The target is Orphan protein.

Target sequence: MSEIQFLNVDLELESKHDISALVEDLKRNAVVLHYDKDDYRELARIESSAEVTSPNKAINHLCELIESCSKAALKQWLGCKKRTFDIGFTSGTSPKCYSQAIDVDTLLRISAIGAGIEITLYPIEK

Starting binder sequence: SEEARREALRDVFKAYKEVEDLANLIVEAAEKIEKTKDGEELKKLISLYRRLLRRHARAKIRFENAVDFFRRQ

Predicted complex (target, then binder):
Amino acid sequence: MSEIQFLNVDLELESKHDISALVEDLKRNAVVLHYDKDDYRELARIESSAEVTSPNKAINHLCELIESCSKAALKQWLGCKKRTFDIGFTSGTSPKCYSQAIDVDTLLRISAIGAGIEITLYPIEK
Amino acid sequence: SEEARREALRDVFKAYKEVEDLANLIVEAAEKIEKTKDGEELKKLISLYRRLLRRHARAKIRFENAVDFFRRQ
């Protein structure tokens, strides 16, 4: 019997412009899983370094990091073409019904910084 | 379309680079673990190492998904 689990929230960024100041500011309190520059765009994937047990907690932590960035980093944030909280779960058969909430205060915070939400379901681990 | 196909291919390379970056982070964590004597710091490094292994596995799944999408273009 496989268990449905919340995994973490990844902050996914895409920009046609430099985001190095933003990445440097976030990496002080988050794990930069990926940061790549090519001729077309800059891309990053960042997760909270804190131990988080819910999407709500993970997103609030990331929002706090973004809200406290330098002016240069915030300008880069606002210029991003993609600003998305990717919420990851395993798929599974237990429990038969699985729920995780994002409360209204968190939704307002997400909207205020101009971010979106994505949900990714990963297959059952072998 | 040709543009959709090119964009899908760029996404394959993006996903591959994510896998590669995580592999490098795993190696770095392993090297730190080998050199660390302090028990509390070692616990943190082992926890990070295990976290990175899980993220690497997920990145490989995203890479496989990107390849599958490209093949349908």

Every structure and outcome here is a computed prediction, and none has been measured in a lab.

I'm tempted to drop the binder candidate with L22K and R58I. Would that mean missing a better binder?

Prediction: No, drop it; predicted binding declines sharply. In the parent sequence, meaning the best design so far, Leu22 rests against target Leu33, and Arg58 against target Leu7 and Tyr122. The candidate cannot be placed reliably on the target, so neither mutation can be singled out.

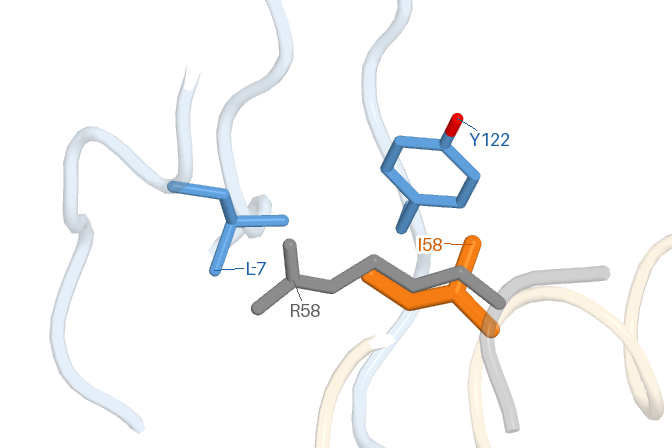
R58I beside target Leu7 and Tyr122, with the old side chain in gray, the new one in orange and target residues in blue. Throughout, dashed lines are the polar contacts of just the one model drawn; the text goes by what most predictions agree on, which may be fewer bonds.

Does the candidate with I61D and R62W enhance binding to the target?

Prediction: No, it greatly reduces modelled binding. Binder Ile61 normally lies against target Tyr122 and Pro123, while binder Arg62 touches target Arg45 and hydrogen-bonds to Tyr122. No dependable complex emerges with both replaced. Putting a charge in place of a nonpolar contact may be part of the cost.

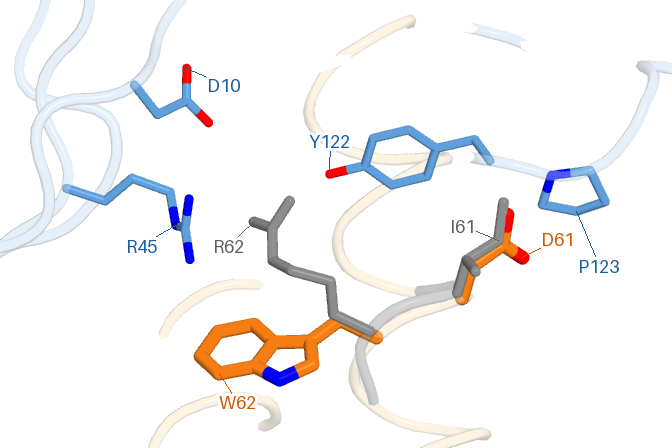
I61D and R62W laid onto the parent's pose, near target Asp10, Arg45, Tyr122 and Pro123.

Could you check whether the R58L version is a better binder than the parent sequence?

Prediction: Yes, it's predicted to be the better binder. Leucine keeps arginine's contacts with target Leu7 and Tyr122, and binder Arg62 now also leans on that tyrosine. A compact nonpolar side chain plausibly fits this patch more comfortably than arginine. R58L is carried forward.

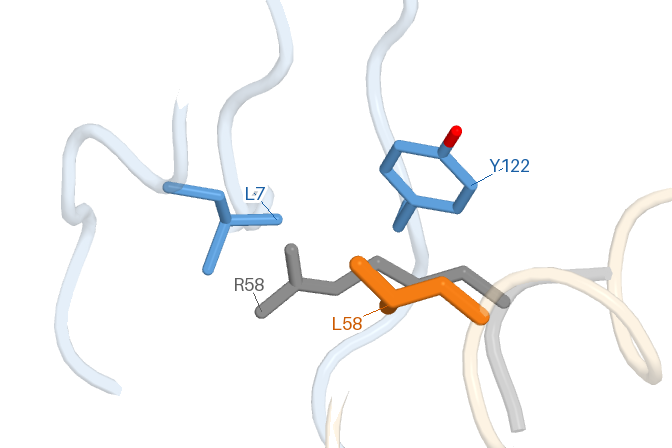
R58L beside target Leu7 and Tyr122.

Will K14M with I61D let the binder engage the target more strongly?

Prediction: No, it is expected to engage far less strongly. The parent's Lys14 touches target Leu43, and its Ile61 meets target Tyr122 and Pro123; the new contacts are too uncertain to describe. Both candidates containing I61D fare badly, which casts suspicion on the aspartate without isolating it.

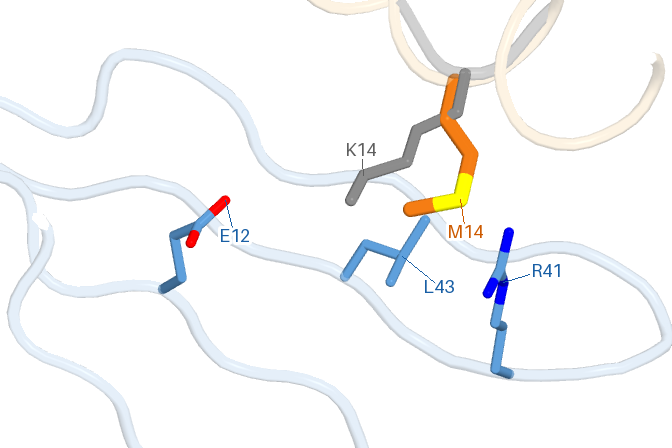
K14M laid onto the parent's pose, near target Glu12, Arg41 and Leu43.

I'm tempted to drop R62Q from the panel. Would I miss a better binder?

Prediction: No, drop it; computed binding falls steeply. Binder Arg62 lies against target Arg45 and Tyr122 and hydrogen-bonds to the latter, whereas glutamine leaves the binder without a convincing placement. Arginine seems valuable here despite the positive charge next to it.

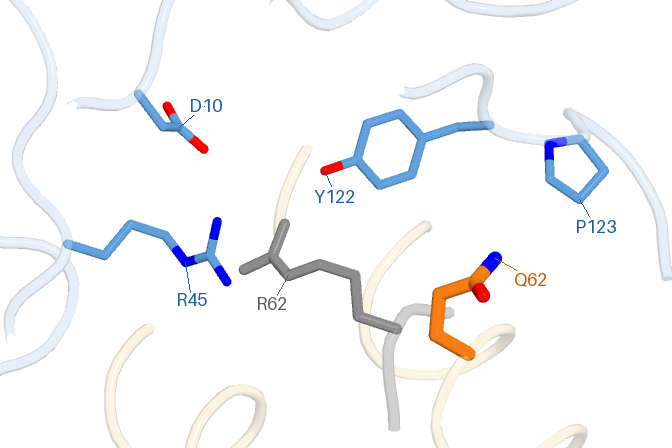
R62Q among target Asp10, Arg45, Tyr122 and Pro123.

Does combining L22I and R55S enhance binding?

Prediction: Yes, it enhances predicted binding. Both positions stay in contact with target Leu33. Binder Ser55 trades arginine's salt bridges to target Asp10 and Glu47 for a hydrogen bond to Glu47, and binder Arg54 gains a hydrogen bond to the backbone of target Leu7. Meanwhile, binder Arg51 loses a salt bridge to target Glu51, and binder Arg62 stops leaning on target Tyr122. A better fit may outweigh these losses, though neither mutation can take sole credit. Both join the parent sequence.

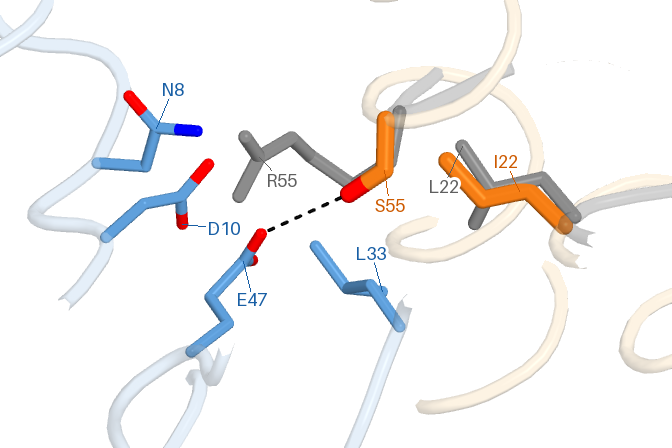
L22I and R55S with target Asn8, Asp10, Leu33 and Glu47.

My supervisor asks: is the K17D version a better binder than the parent sequence?

Prediction: No, they're predicted to be on par. Binder Lys17 touches target His34 and forms a salt bridge with target Asp36. Aspartate gives up both and brings a negative charge near Asp36, so the contacts alone don't explain the tie. The parent sequence keeps Lys17.

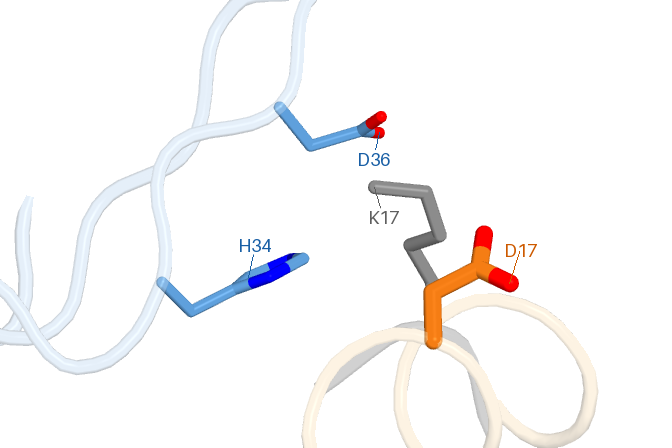
K17D beside target His34 and Asp36.

Will L53E let the binder engage the target more strongly?

Prediction: No, about as strongly in the model. Neither leucine nor glutamate at this position on the binder's second helix makes lasting contact with the target, which probably accounts for the tie. The mutation is set aside.

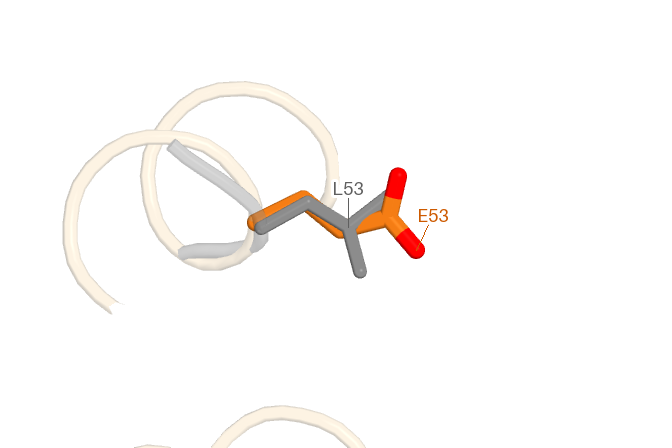
L53E, with no target residue close enough to draw.

Would dropping the candidate with S55N and R62E mean missing a better binder?

Prediction: No, drop it; predicted binding declines. Like serine, binder Asn55 touches target Leu33 and hydrogen-bonds to target Glu47. Binder Glu62 replaces the like-charge pairing with target Arg45 by a salt bridge, keeps the hydrogen bond to target Tyr122 and rests against it. Binder Leu48 also reaches target Val31. These attractive-looking contacts leave the decline unexplained.

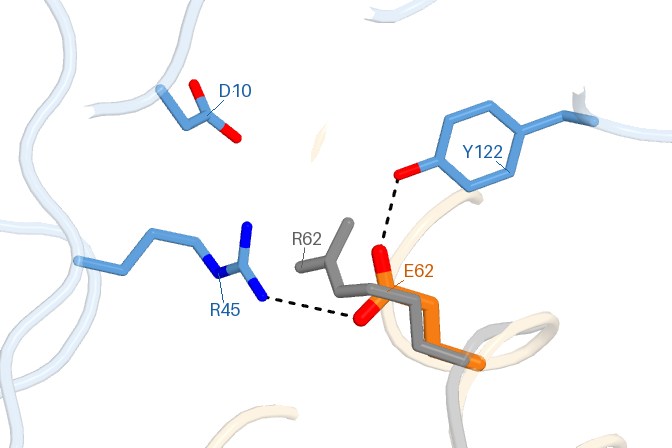
R62E with target Asp10, Arg45 and Tyr122.

Does the L58M candidate enhance binding?

Prediction: No, modelled binding is essentially unaltered. In the current parent sequence, Leu58 touches target Leu7, Tyr122 and Ile124. Methionine retains the first two contacts and, being similarly nonpolar, seems an adequate substitute. Leucine stays.

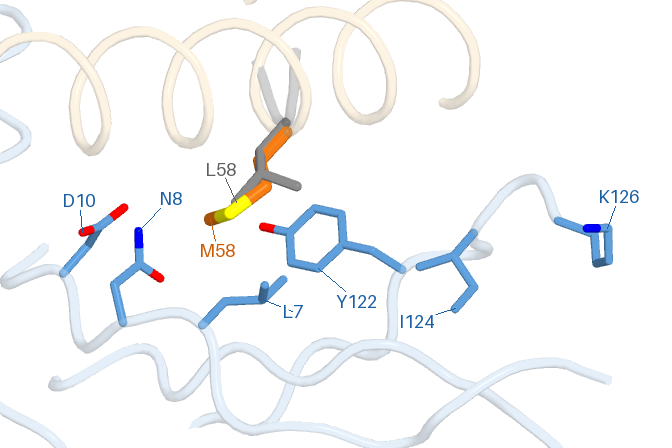
L58M near target Leu7, Tyr122 and Ile124.

I'd be grateful for a check on R62A: is it a better binder than the parent sequence?

Prediction: No, it's expected to be a poorer binder. Alanine loses both the contact with target Arg45 and the hydrogen bond to target Tyr122. Its lone methyl group is presumably too short to reach either.

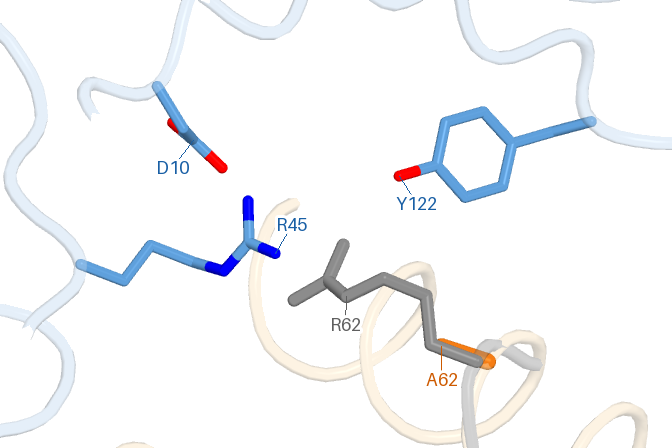
R62A with target Asp10, Arg45 and Tyr122.

Will R6E let the binder hold the target more strongly?

Prediction: No, computed binding is about as strong. Position 6, early in the binder's first helix, has no persistent target contact with either side chain, so its charge appears to matter little. The parent sequence is unchanged.

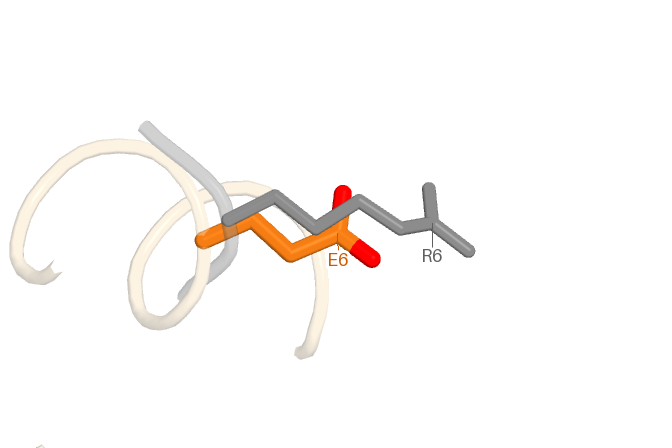
R6E, with no target residue near enough to show.

I'm tempted to drop the K14H and L58F pair. Would I miss a better binder?

Prediction: No, it is predicted to bind about the same. Binder Lys14 forms salt bridges with target Asp36 and Asp38 and touches Leu43. Histidine hydrogen-bonds to both aspartates, makes a backbone hydrogen bond with target His34, and nestles against target Asp36, Lys37, Debated Asp38 and Leu43. Binder Lys17 loses its salt bridge to Asp36, while binder Phe58 keeps target Leu7 and Tyr122 but loses Ile124. A tie could mean two neutral mutations or two opposing ones. The pair is not adopted.

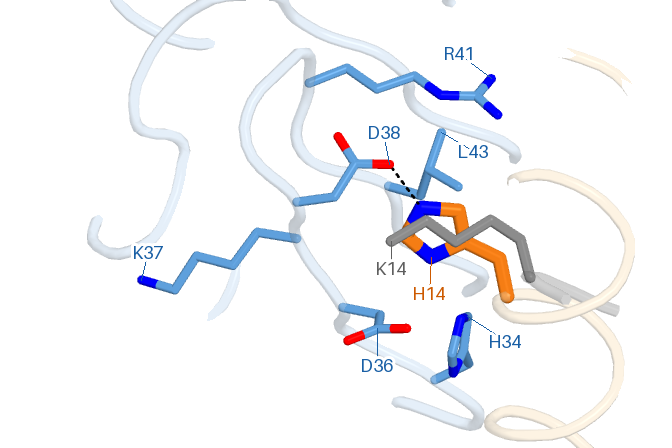
K14H among target His34, Asp36, Lys37, Asp38 and Leu43.

Does E18Y together with R54D enhance binding?

Prediction: No, it reduces predicted binding severely. Binder Glu18 touches target His34 and forms a salt bridge with target Arg45. Tyrosine lies against both of these and target Leu33, but offers Arg45 only an uncharged hydrogen bond. Binder Asp54 loses arginine's hold on target Leu7, and binder Arg62 exchanges its contact with Arg45 for a salt bridge to target Asp86. The lost charge pair at position 18 may matter, but the two mutations' effects are entangled.

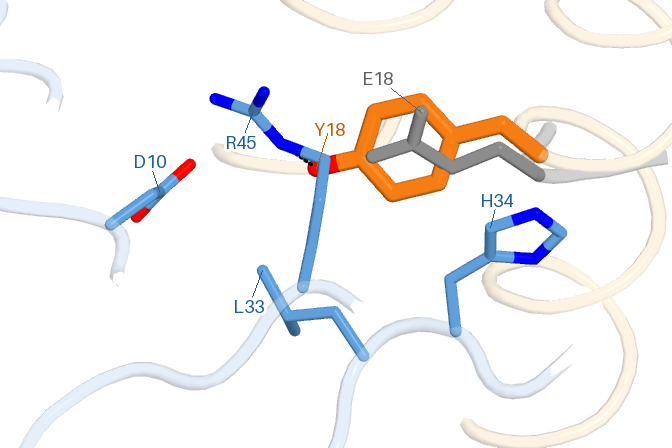
E18Y with target Asp10, Leu33, His34 and Arg45.

Could you tell me whether the version with D21S and R54E is a better binder than the parent sequence?

Prediction: No, they're on par in the model, and neither mutation is kept. Binder Ser21 still touches target His34, but the hydrogen bond that aspartate makes there moves to the backbone of target Leu33. Binder Glu54 only grazes target Leu7 and loses the backbone hydrogen bond. Tolerance of an acid at position 54 points tentatively to E18Y as the previous candidate's larger problem.

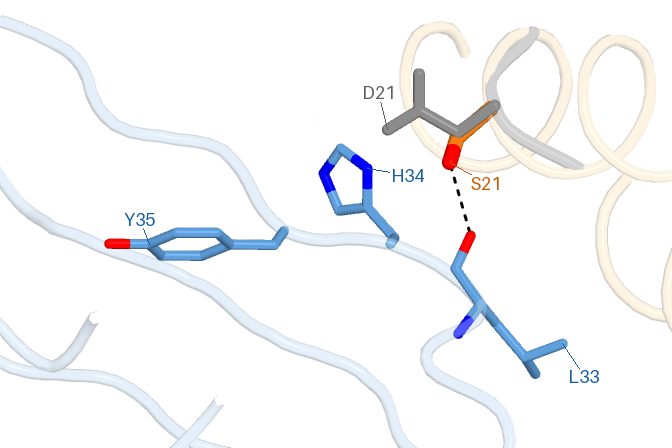
D21S beside target Leu33, His34 and Tyr35.

Will K14L with L58K let the binder engage more strongly?

Prediction: No, it is expected to engage about as strongly. Binder Leu14 keeps target Leu43 but loses the salt bridges to target Asp36 and Asp38. Binder Lys58 still lies along target Leu7 and Tyr122, leaves Ile124, and adds salt bridges to target Asp10 and Glu47. Binder Arg51 loses its hydrogen bond to the backbone of target Ser48. Gains and losses may cancel, and the parent sequence stands.

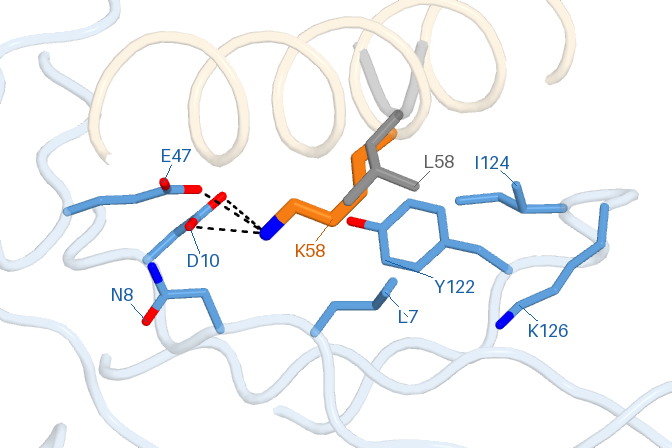
L58K near target Leu7, Asp10, Glu47 and Tyr122.

I'm tempted to drop K14H on its own from the panel. Would I miss a better binder?

Prediction: Yes, keep it; it is predicted to bind better. Histidine replaces lysine's salt bridges to target Asp36 and Asp38 with hydrogen bonds, and rests against both aspartates and target Leu43. Binder Lys17 again loses its salt bridge to Asp36. The ring may help by combining polar bonds with close packing, and the earlier tie suggests that L58F offsets this benefit. K14H enters the parent sequence.

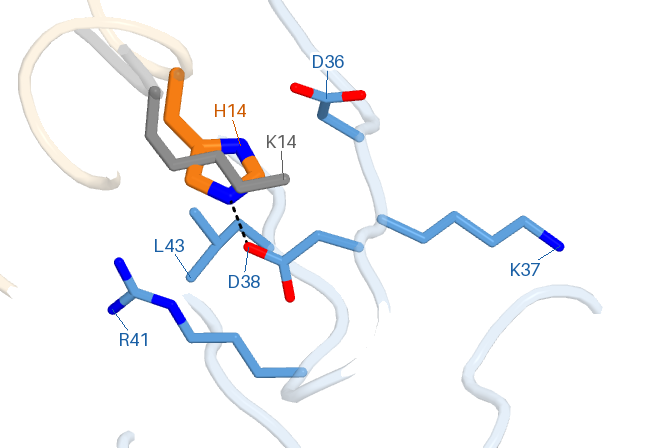
K14H with target Asp36, Lys37, Asp38, Arg41 and Leu43.

My supervisor wants R62Y checked: is it a better binder than the parent sequence?

Prediction: No, it's computed to be a poorer binder. Tyrosine makes no stable contact where arginine meets target Arg45 and Tyr122. Being large and able to hydrogen-bond is apparently not enough here, so arginine stays.

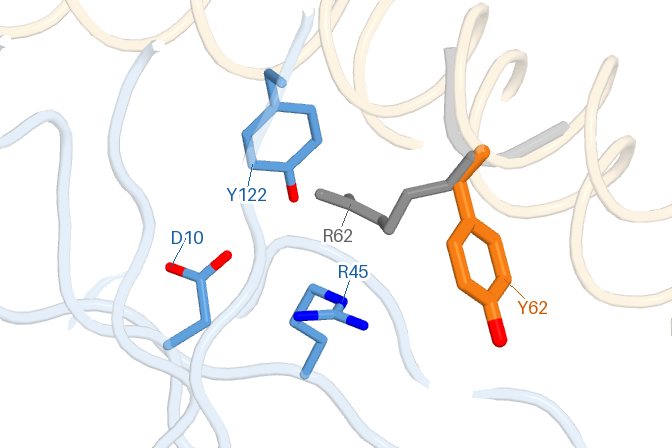
R62Y near target Asp10, Arg45 and Tyr122.

Will F13L let the binder engage the target more strongly?

Prediction: No, predicted binding is about as strong. Neither side chain at this first-helix position consistently touches the target, which fits the neutral outcome. The mutation is not carried forward.

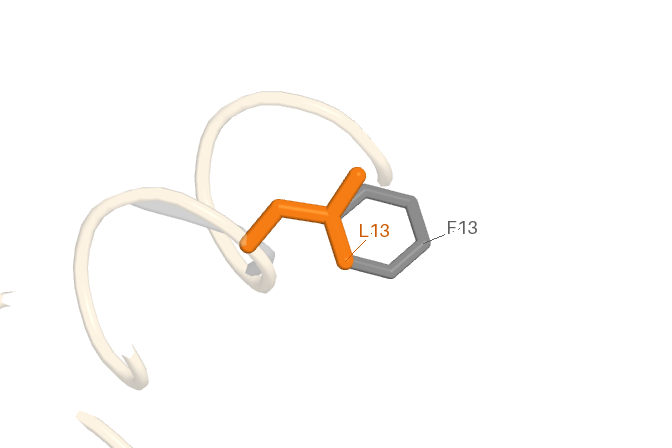
F13L, with no target residue close enough to appear.

Which design comes out best overall?

The one carrying K14H, L22I, R55S and R58L. It is predicted to bind far better than the start, and its interface is modelled with confidence.

Final binder sequence: SEEARREALRDVFHAYKEVEDIANLIVEAAEKIEKTKDGEELKKLISLYRRLLRSHALAKIRFENAVDFFRRQ

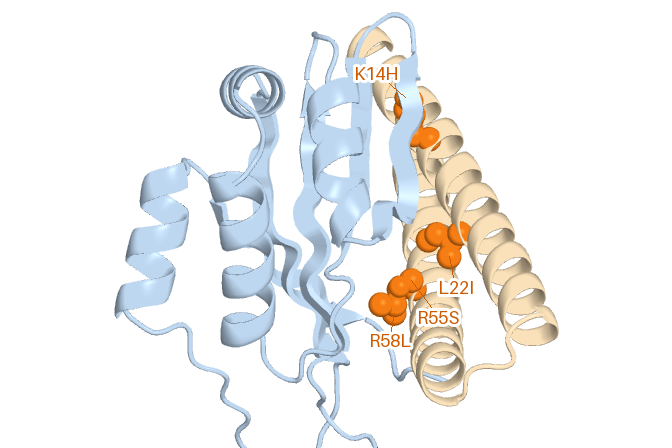
The whole final complex, with the target in pale blue, the binder in pale orange and the side chains changed from the start as orange spheres.

What does this target want from a binder?

The predictions favor two helices lying against the target's strands and nearby loops, with nonpolar side chains at two patches. Binder Ile22 and Leu25 cover target Leu33, while binder Leu58 and Ile61 together cover target Leu7, Tyr122 and Pro123. Leucine is preferred to arginine at position 58, and methionine does about as well. A small serine at 55, bonding to target Glu47, is favored in combination with Ile22.

Among polar contacts, they favor binder His14 against target Asp36 and Asp38, and retain binder Glu18 opposite target Arg45. They also favor binder Arg62 beside target Arg45 and Tyr122: despite the like charges, every candidate replacing it fares worse. Binder Arg10, Asp11 and Arg51 contact the target too, but are never varied.

The predictions argue against replacing Arg62 and, less certainly because these appear only in pairs, against I61D, E18Y and the combination of L22K with R58I. The mutations tried at binder positions 6, 13, 17 and 53 make little predicted difference, as does D21S with R54E.